User: The target is fluoroacetyl-CoA thioesterase from Micromonosporaceae, and the starting design is a 66-residue minibinder.

Target: MQEQSEQPLAPGLSARVELTVTDADTARAVGSGDVPVLGTPRVLALVEAATVAATADDMPPGRTTVGLRVELDHLAATPVGRTVAAHARLATVDGRRLRFVVSVTDGAETVARGLVDRVLVDRQRFVERAGGARSDAAAGGRPAAAS

Starting binder: SLHLFENDDEDPLARVYITNPPPNLDPDDPEDRKVIEQFEEENKLYEAYFKKKGLPFGPFYVENAF

Predicted starting complex, target first:
Amino acid sequence: MQEQSEQPLAPGLSARVELTVTDADTARAVGSGDVPVLGTPRVLALVEAATVAATADDMPPGRTTVGLRVELDHLAATPVGRTVAAHARLATVDGRRLRFVVSVTDGAETVARGLVDRVLVDRQRFVERAGGARSDAAAGGRPAAAS
Amino acid sequence: SLHLFENDDEDPLARVYITNPPPNLDPDDPEDRKVIEQFEEENKLYEAYFKKKGLPFGPFYVENAF
């Protein structure tokens, strides 16, 4: 008997992604500051990469996830030459909404932690809408952007 | 746990909050509408948190990024 699943992504899916920090990963290099330590934008990218990796093997053909919400605390500065690990675990699934618990570690030290929400979408449809979306009727409830 | 900020005894070097639905969610599509509505309900909790802290609430908040 085969159980058909309309929920191909289940809580507990996880991944670990390593980064050996180079000059290209520093705040100075990525433009978020002038210090030669692992930059906050690179930490953000690393944790999001871990969330992508966590679901990759179970992603249905033609489907992908896109970012919806991030909370991230960057807790420690990491010098060039260290190898850090980002961890992501899918904690909840509600329809197409996916919530990941994420962290970055340097050995026993927690470098960062947070939550990343992603939404499961049809890849082609999402790309087509981004390139020429016709959402003119949408009454966007989006708060004013801060810059 | 609702969100990271409930553990705000931490003294992070930097804090990042990013929130928006992906562009081009269609509020007339029932599945997209569910995502938008859940997102808006969660925003009420984040807005209350930011208000309690005296911080601006919007789609993007960055503290001390480096």

How does the binder sit?

Advisor: Every structure and outcome here is computed rather than measured. Binder residues 13 to 20 form a strand that pairs, backbone to backbone, with target residues 68 to 74. The binder's helix and the loop before it present acidic side chains to target arginines, including Arg69, Arg96 and Arg125. Its N-terminal loop lies against target Glu71, while its last residue, Phe66, rests among target Val35, Val37 and His74. Each step edits the template, meaning the best binder so far.

User: What does Leu13→Met/Asn20→Lys/Glu31→Gln do?

Advisor: It is predicted to be harmless but no improvement, so the template stays. Binder positions 13 and 20 keep their backbone hydrogen bonds, which need no particular side chain. Met13 loses touch with target Ala77 and Gln31 gives up a salt bridge to target Arg96, while binder Asp26 gains one to target Arg125.

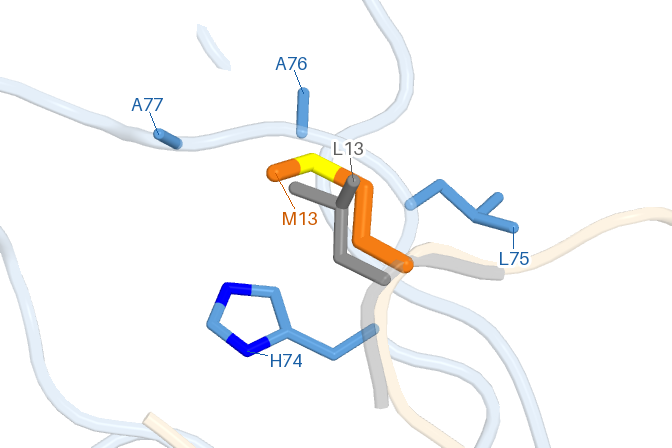
Leu13→Met, with the old side chain gray, the new one orange, and target His74, Leu75, Ala76 and Ala77 blue. Here and below, any dashes link polar atoms that lie close in one sampled model; only those that persist from model to model count as bonds in the text.

User: And Gln38→Arg/Phe39→His?

Advisor: Predicted affinity is about the same, and the template stands. Arg38 turns a hydrogen bond with target Asp94 into a salt bridge but sits near the positive target Arg97, so attraction and repulsion may cancel. His39 still leans on target Leu68.

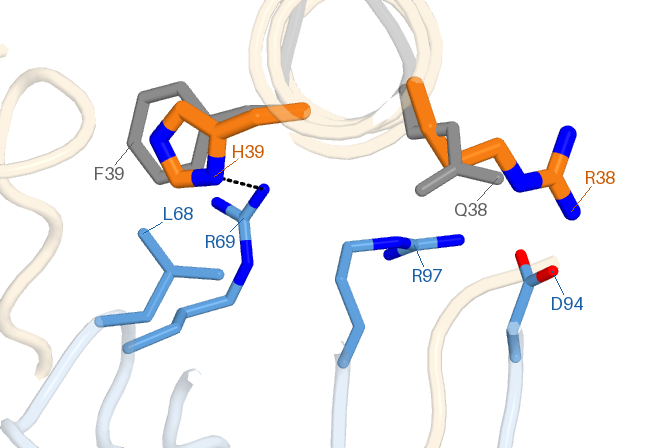
Gln38→Arg/Phe39→His beside target Leu68, Arg69, Asp94 and Arg97.

User: What about Thr19→Ser/Phe60→Tyr?

Advisor: Computed binding goes up, and this becomes the template. The contacts don't explain it well: Ser19 loses threonine's hydrogen bond and packing with target Arg69, and binder position 60 has no lasting target contact with either ring. Elsewhere, binder Asn24 gains a hydrogen bond to the backbone of target Phe126.

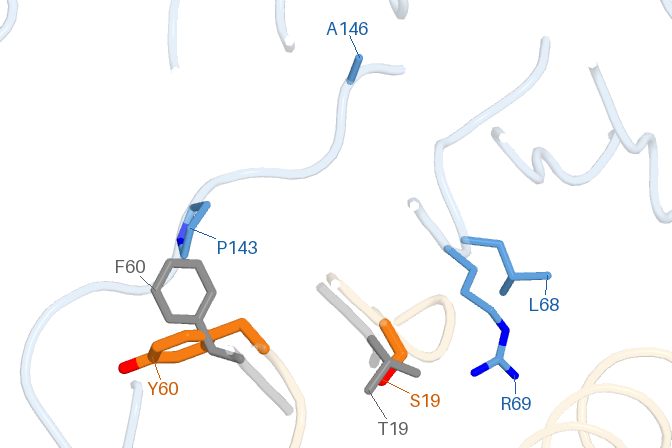
Thr19→Ser/Phe60→Tyr with target Leu68, Arg69, Pro143 and Ala146.

User: How does Leu4→Arg/Asp26→Trp/Asp32→Gln/Phe66→Tyr fare?

Advisor: It brings a large predicted loss and is dropped. The variant cannot be placed reliably, so its contacts are unknown. It removes the charge that paired binder Asp32 with target Arg96 and Arg125, and adds a hydroxyl to the well-packed ring at 66. Either might hurt, but no edit is isolated.

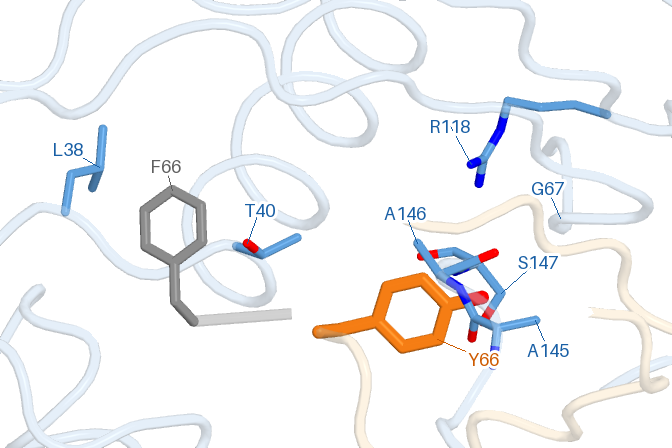
Phe66→Tyr, laid onto the template's pose, with target Leu38, Thr40 and Arg118.

User: What comes of His3→Phe/Pro23→Tyr/Asn24→Gly?

Advisor: The modelled interaction gets stronger, and all three edits carry forward. Where His3 lay against target Leu115, Phe3 also covers target Glu71, Asp73, Arg113 and Gly114, and its backbone bonds to Glu71. Tyr23 only grazes the target, and Gly24 gives up asparagine's hold on the target helix. The broader packing at position 3 may outweigh that loss.

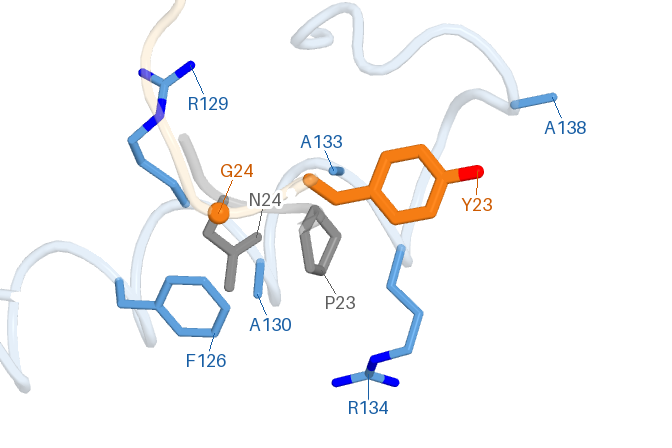
Pro23→Tyr/Asn24→Gly near target Phe126, Arg129 and Ala130.

User: And Leu25→His/Asp26→Asn/Tyr46→Ile/Phe66→Met?

Advisor: Predicted affinity decreases sharply, so the template stays. His25 leaves target Phe126, and neutral Asn26 loses the salt bridge to target Arg125. Ile46 lacks tyrosine's reach and hydroxyl and lets go of target Glu71. Met66 keeps its backbone bonds but no longer meets target Val35 and Val37, which may prefer a broad ring.

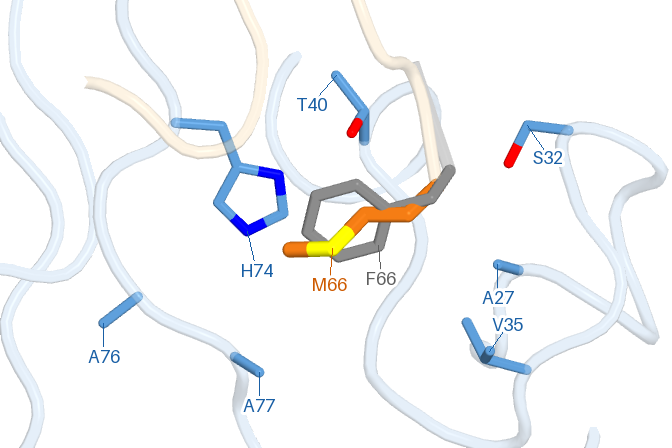
Phe66→Met among target Ser32, Val35, Thr40, His74 and Ala77.

User: What happens with Phe3→Leu/Leu13→Val/Leu25→Ala/Pro27→Leu?

Advisor: This step is predicted to be very harmful and is set aside. Three side chains shrink and shed contacts: Leu3 with target Asp73, Arg113 and Leu115, Val13 with target Ala76, and Ala25 with target Phe126. Leu27 finds no steady partner. Thinner packing at several sites is a plausible cause.

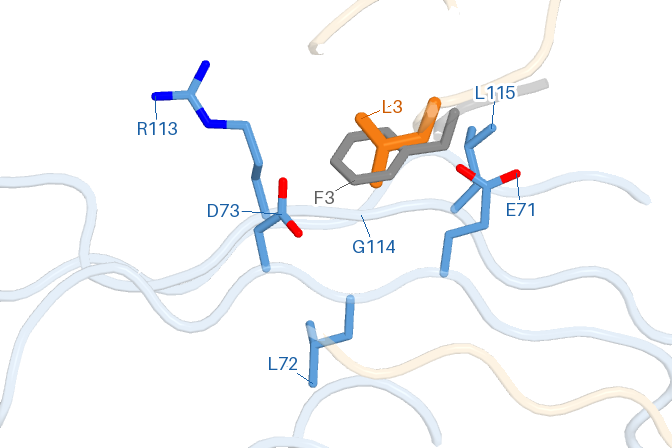
Phe3→Leu beside target Glu71, Asp73, Arg113, Gly114 and Leu115.

User: How about Glu10→Ile/Asn20→Ile/Gly24→Leu/Asn43→Ser?

Advisor: That is a predicted gain, and all four join the template. Where glycine hardly reached, Leu24 settles onto target Phe126, Arg129 and Ala130, with a backbone bond to Arg129. Ile20 keeps the strand pairing and adds contact with target Gly67. Ser43 preserves the hydrogen bond to target Arg69, while Ile10 forfeits a salt bridge to target Arg113. Added nonpolar packing probably helps, though the credit cannot be divided.

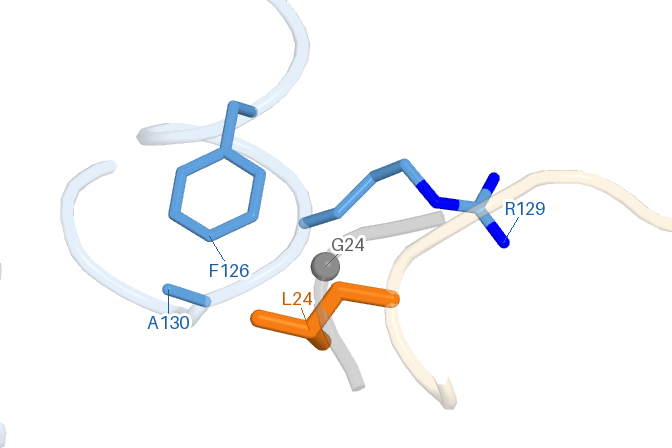
Gly24→Leu with target Phe126, Arg129 and Ala130.

User: What does Leu4→Lys/Leu13→Phe/Tyr17→Ala/Val35→Ala do?

Advisor: Computed binding goes down steeply, leaving the template unchanged. Lys4 loses the backbone bond to target Glu71 and puts a positive charge beside target Arg113. Ala17 cannot reach target Arg69 as tyrosine did, and Ala35 largely withdraws from target Arg96 and Val119. Phe13 does add contact with target Ala77.

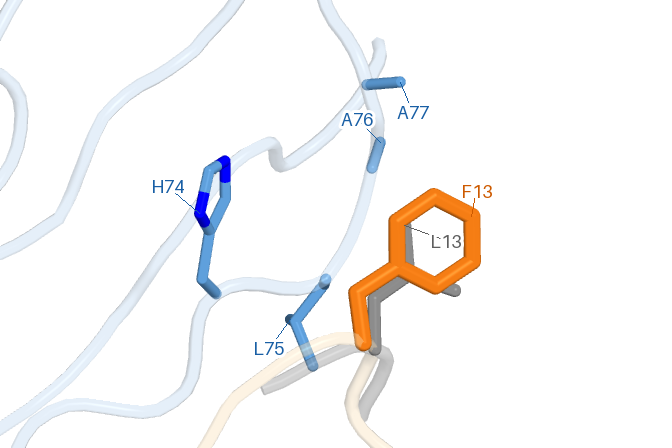
Leu13→Phe beside target His74, Leu75, Ala76 and Ala77.

User: And Leu2→Tyr/Phe5→Lys/Tyr17→Gln/Gln38→Glu?

Advisor: The modelled interaction gets much weaker, and nothing is kept. Tyr2 gains packing on target Arg113 through Leu115 and a backbone bond to target Glu71, while binder Leu4 loses its own. Lys5 stays off the interface. Gln17 gives up tyrosine's hydrogen bond and packing with target Arg69, and Glu38 trades a hydrogen bond to target Asp94 for likely repulsion.

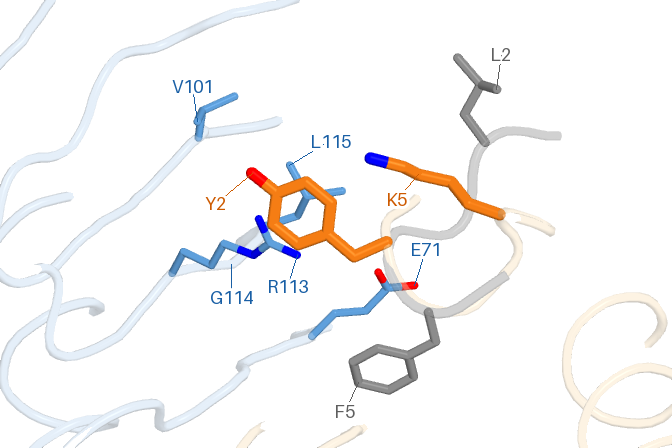
Leu2→Tyr/Phe5→Lys, with the old binder laid onto the new pose, near target Glu71, Arg113 and Leu115.

User: What about Leu4→Ile/Asp8→Glu/Asp26→Ser?

Advisor: Predicted affinity decreases, so the template holds. Ile4 retains its contacts with target Glu71, and binder position 8 has no steady partner either way. The clearest change is that Ser26 loses the salt bridge to target Arg125, suggesting that an acid suits this position.

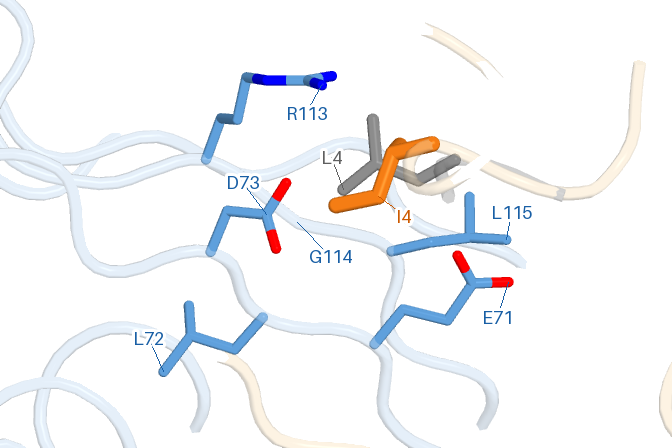
Leu4→Ile with target Glu71, Asp73 and Arg113.

User: How does Phe5→Met/Glu31→Lys/Tyr46→Glu turn out?

Advisor: It is predicted to be harmful and is not adopted. Glu46 forms a salt bridge with target Arg69 but loses the ring's packing and its hydrogen bond to target Glu71. Lys31 still lies against target Arg96, now with a like charge, and Met5 makes no lasting contact. A new charge pair may be a poor trade for the tyrosine.

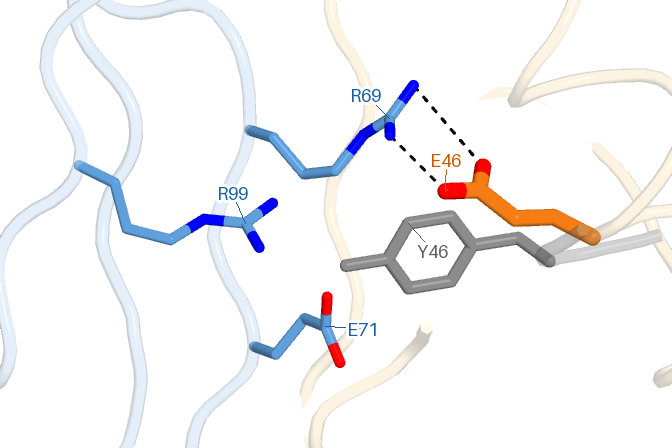
Tyr46→Glu beside target Arg69, Glu71 and Arg99.

User: And Phe5→Arg/Leu13→Val?

Advisor: The result is a predicted loss, and the template stays. Val13 keeps its backbone pairing but again falls short of target Ala76. Neither phenylalanine nor arginine at binder position 5 steadily touches the target, so any effect there may be indirect, perhaps through loop shape.

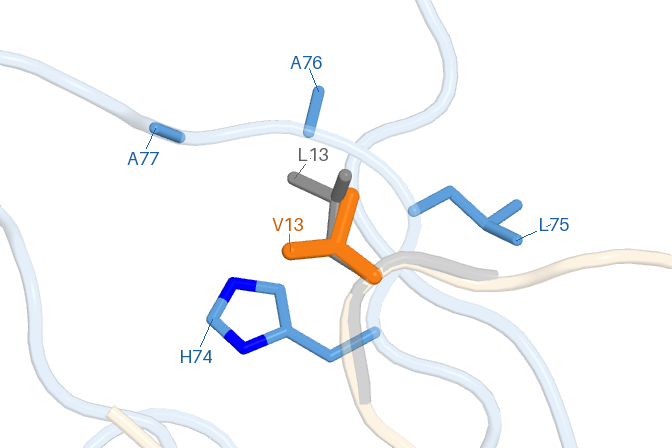
Leu13→Val near target His74, Leu75, Ala76 and Ala77.

User: What follows from Phe5→Ser/Leu13→Phe/Lys34→Trp/Phe39→Tyr?

Advisor: Predicted affinity decreases greatly, and the edits are discarded. Trp34 replaces a salt bridge to target Asp94 with packing, Phe13 again reaches target Ala77, Tyr39 keeps phenylalanine's contacts, and Ser5 remains unengaged. Binder Asp29 also loses its bridge to target Arg96. These changes only partly explain so large a drop.

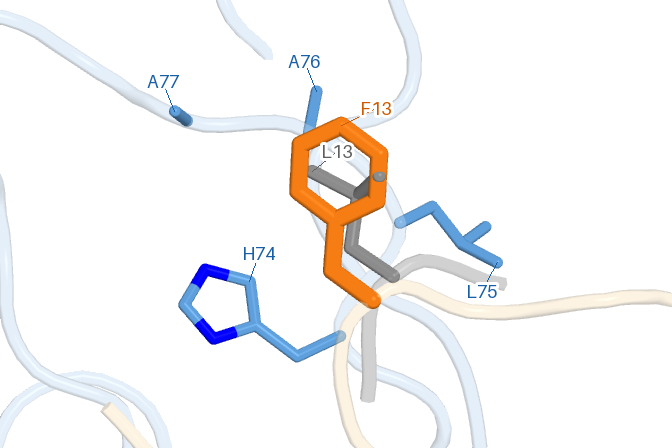
Leu13→Phe with target His74, Leu75, Ala76 and Ala77.

User: What about Val16→Ala/Tyr17→Leu/Leu24→Lys/Asp32→Asn?

Advisor: Computed binding goes down, so the template is unchanged. Lys24 loses leucine's packing on target Phe126 and Arg129. Leu17 touches target Arg69 but has no hydroxyl to bond with it, and Asn32 reduces a salt bridge with target Arg96 to a hydrogen bond. Ala16 keeps its backbone pairing, though alanine generally favors strands less than valine.

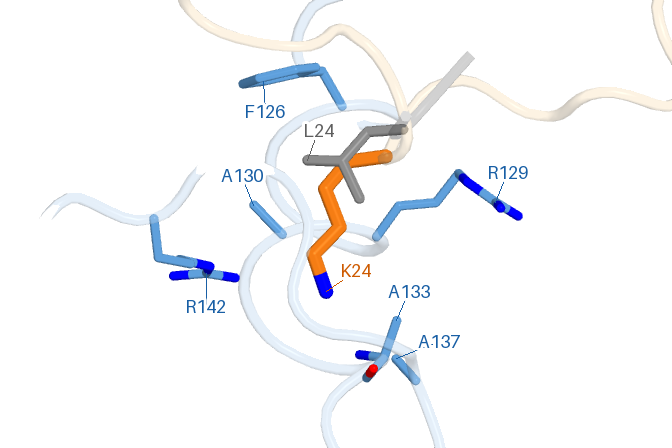
Leu24→Lys near target Phe126, Arg129 and Ala130.

User: And Phe3→Arg/Leu4→Lys/Phe5→Lys/Val16→His?

Advisor: A large predicted loss keeps this out of the template. Binder positions 3 and 4 both release target Glu71 despite their new positive charges, which suggests that this patch favors nonpolar packing. Lys5 finds no partner. His16 adds contact with target Thr40, but binder Leu13 loses its backbone bond to target His74, as if the strand's end were peeling away.

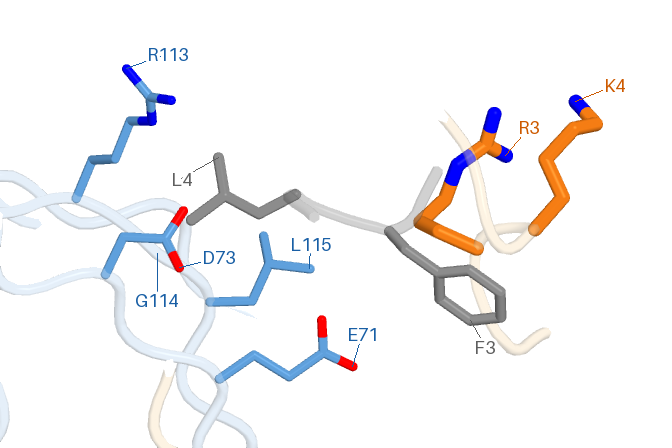
Phe3→Arg/Leu4→Lys beside target Glu71, Asp73, Arg113 and Leu115.

User: How does Phe5→Leu/Ala14→Met/Arg15→Tyr/Leu24→Ile fare?

Advisor: The modelled interaction gets far weaker, and the template stands. Tyr15 swaps the salt bridge to target Asp73 for packing and a hydrogen bond to target Glu71. Met14 adds bulk against target Thr40 and His74, Leu5 only brushes the target, and Ile24 keeps leucine's contacts. The lost charge pair or crowding at position 14 could be responsible.

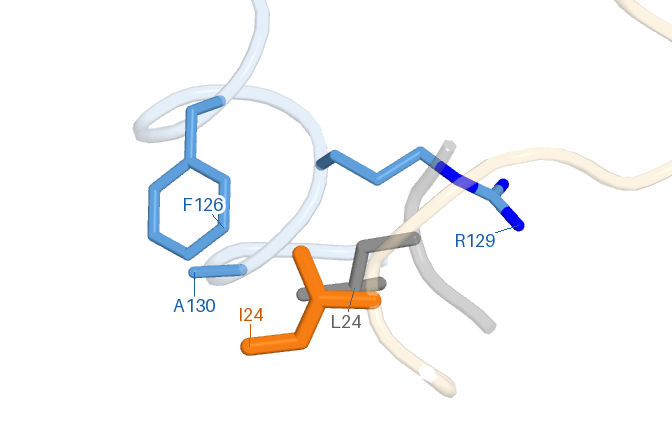
Leu24→Ile with target Phe126, Arg129 and Ala130.

User: What does Val16→Asn/Leu24→Trp do?

Advisor: It is predicted to be very harmful and is dropped. Trp24 still meets target Phe126 but shifts its other packing from target Arg129 and Ala130 to Val66, while neighboring binder Leu25 leaves target Val119. Asn16 stays paired with target Leu72, though asparagine is a poor strand former. Either edit could carry the cost.

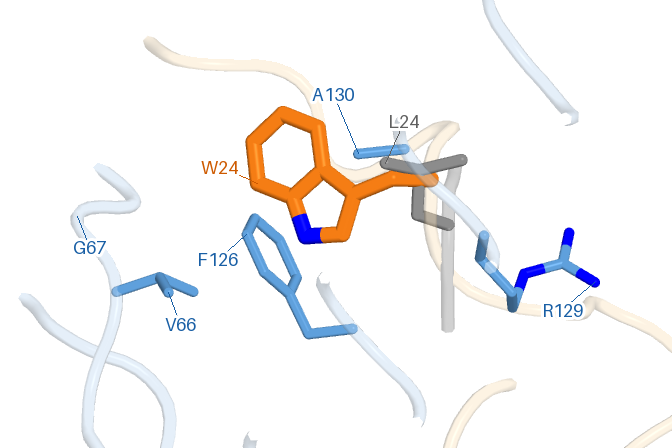
Leu24→Trp among target Val66, Phe126, Arg129 and Ala130.

User: Which design comes out best overall?

Advisor: The template carrying Thr19→Ser/Phe60→Tyr, His3→Phe/Pro23→Tyr and Glu10→Ile/Asn20→Ile/Asn43→Ser, with position 24 going from asparagine through glycine to leucine. It shows a large predicted gain over the start, and its interface is modelled with confidence.

Final binder: SLFLFENDDIDPLARVYISIPPYLLDPDDPEDRKVIEQFEEESKLYEAYFKKKGLPFGPYYVENAF

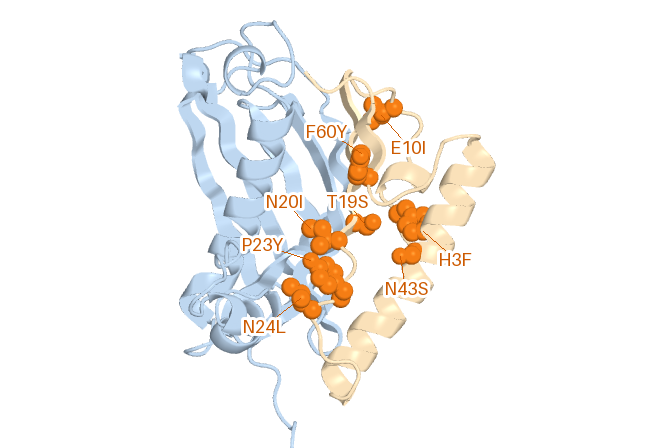
The final complex, with the target pale blue, the binder pale orange and side chains that differ from the start as orange spheres.

User: So what does this target want from a binder?

Advisor: The predictions favor a binder strand at 13 to 20 paired with target residues 68 to 74. Along it they favor Leu13 reaching target Ala76, a small Ala14, Arg15 opposite target Asp73, and strand-forming Val16 and Ile20. Around it they favor hydrophobic packing: binder Phe3 and Leu4 over target Glu71, Leu24 on target Phe126, Leu25 and Val35 on target Val119, and Phe66 by target Val35 and Val37. Binder Tyr17 and Tyr46 supply both rings and hydrogen bonds around target Arg69 and Glu71, while acids at binder positions 26, 29 and 32 complement target Arg96 and Arg125.

They disfavor shrinking those packing residues, neutralizing Asp26 or Asp32, placing positive charges at binder positions 3 to 5, and putting lysine or tryptophan at 24. Since every step combines edits, each preference for a single position remains an inference.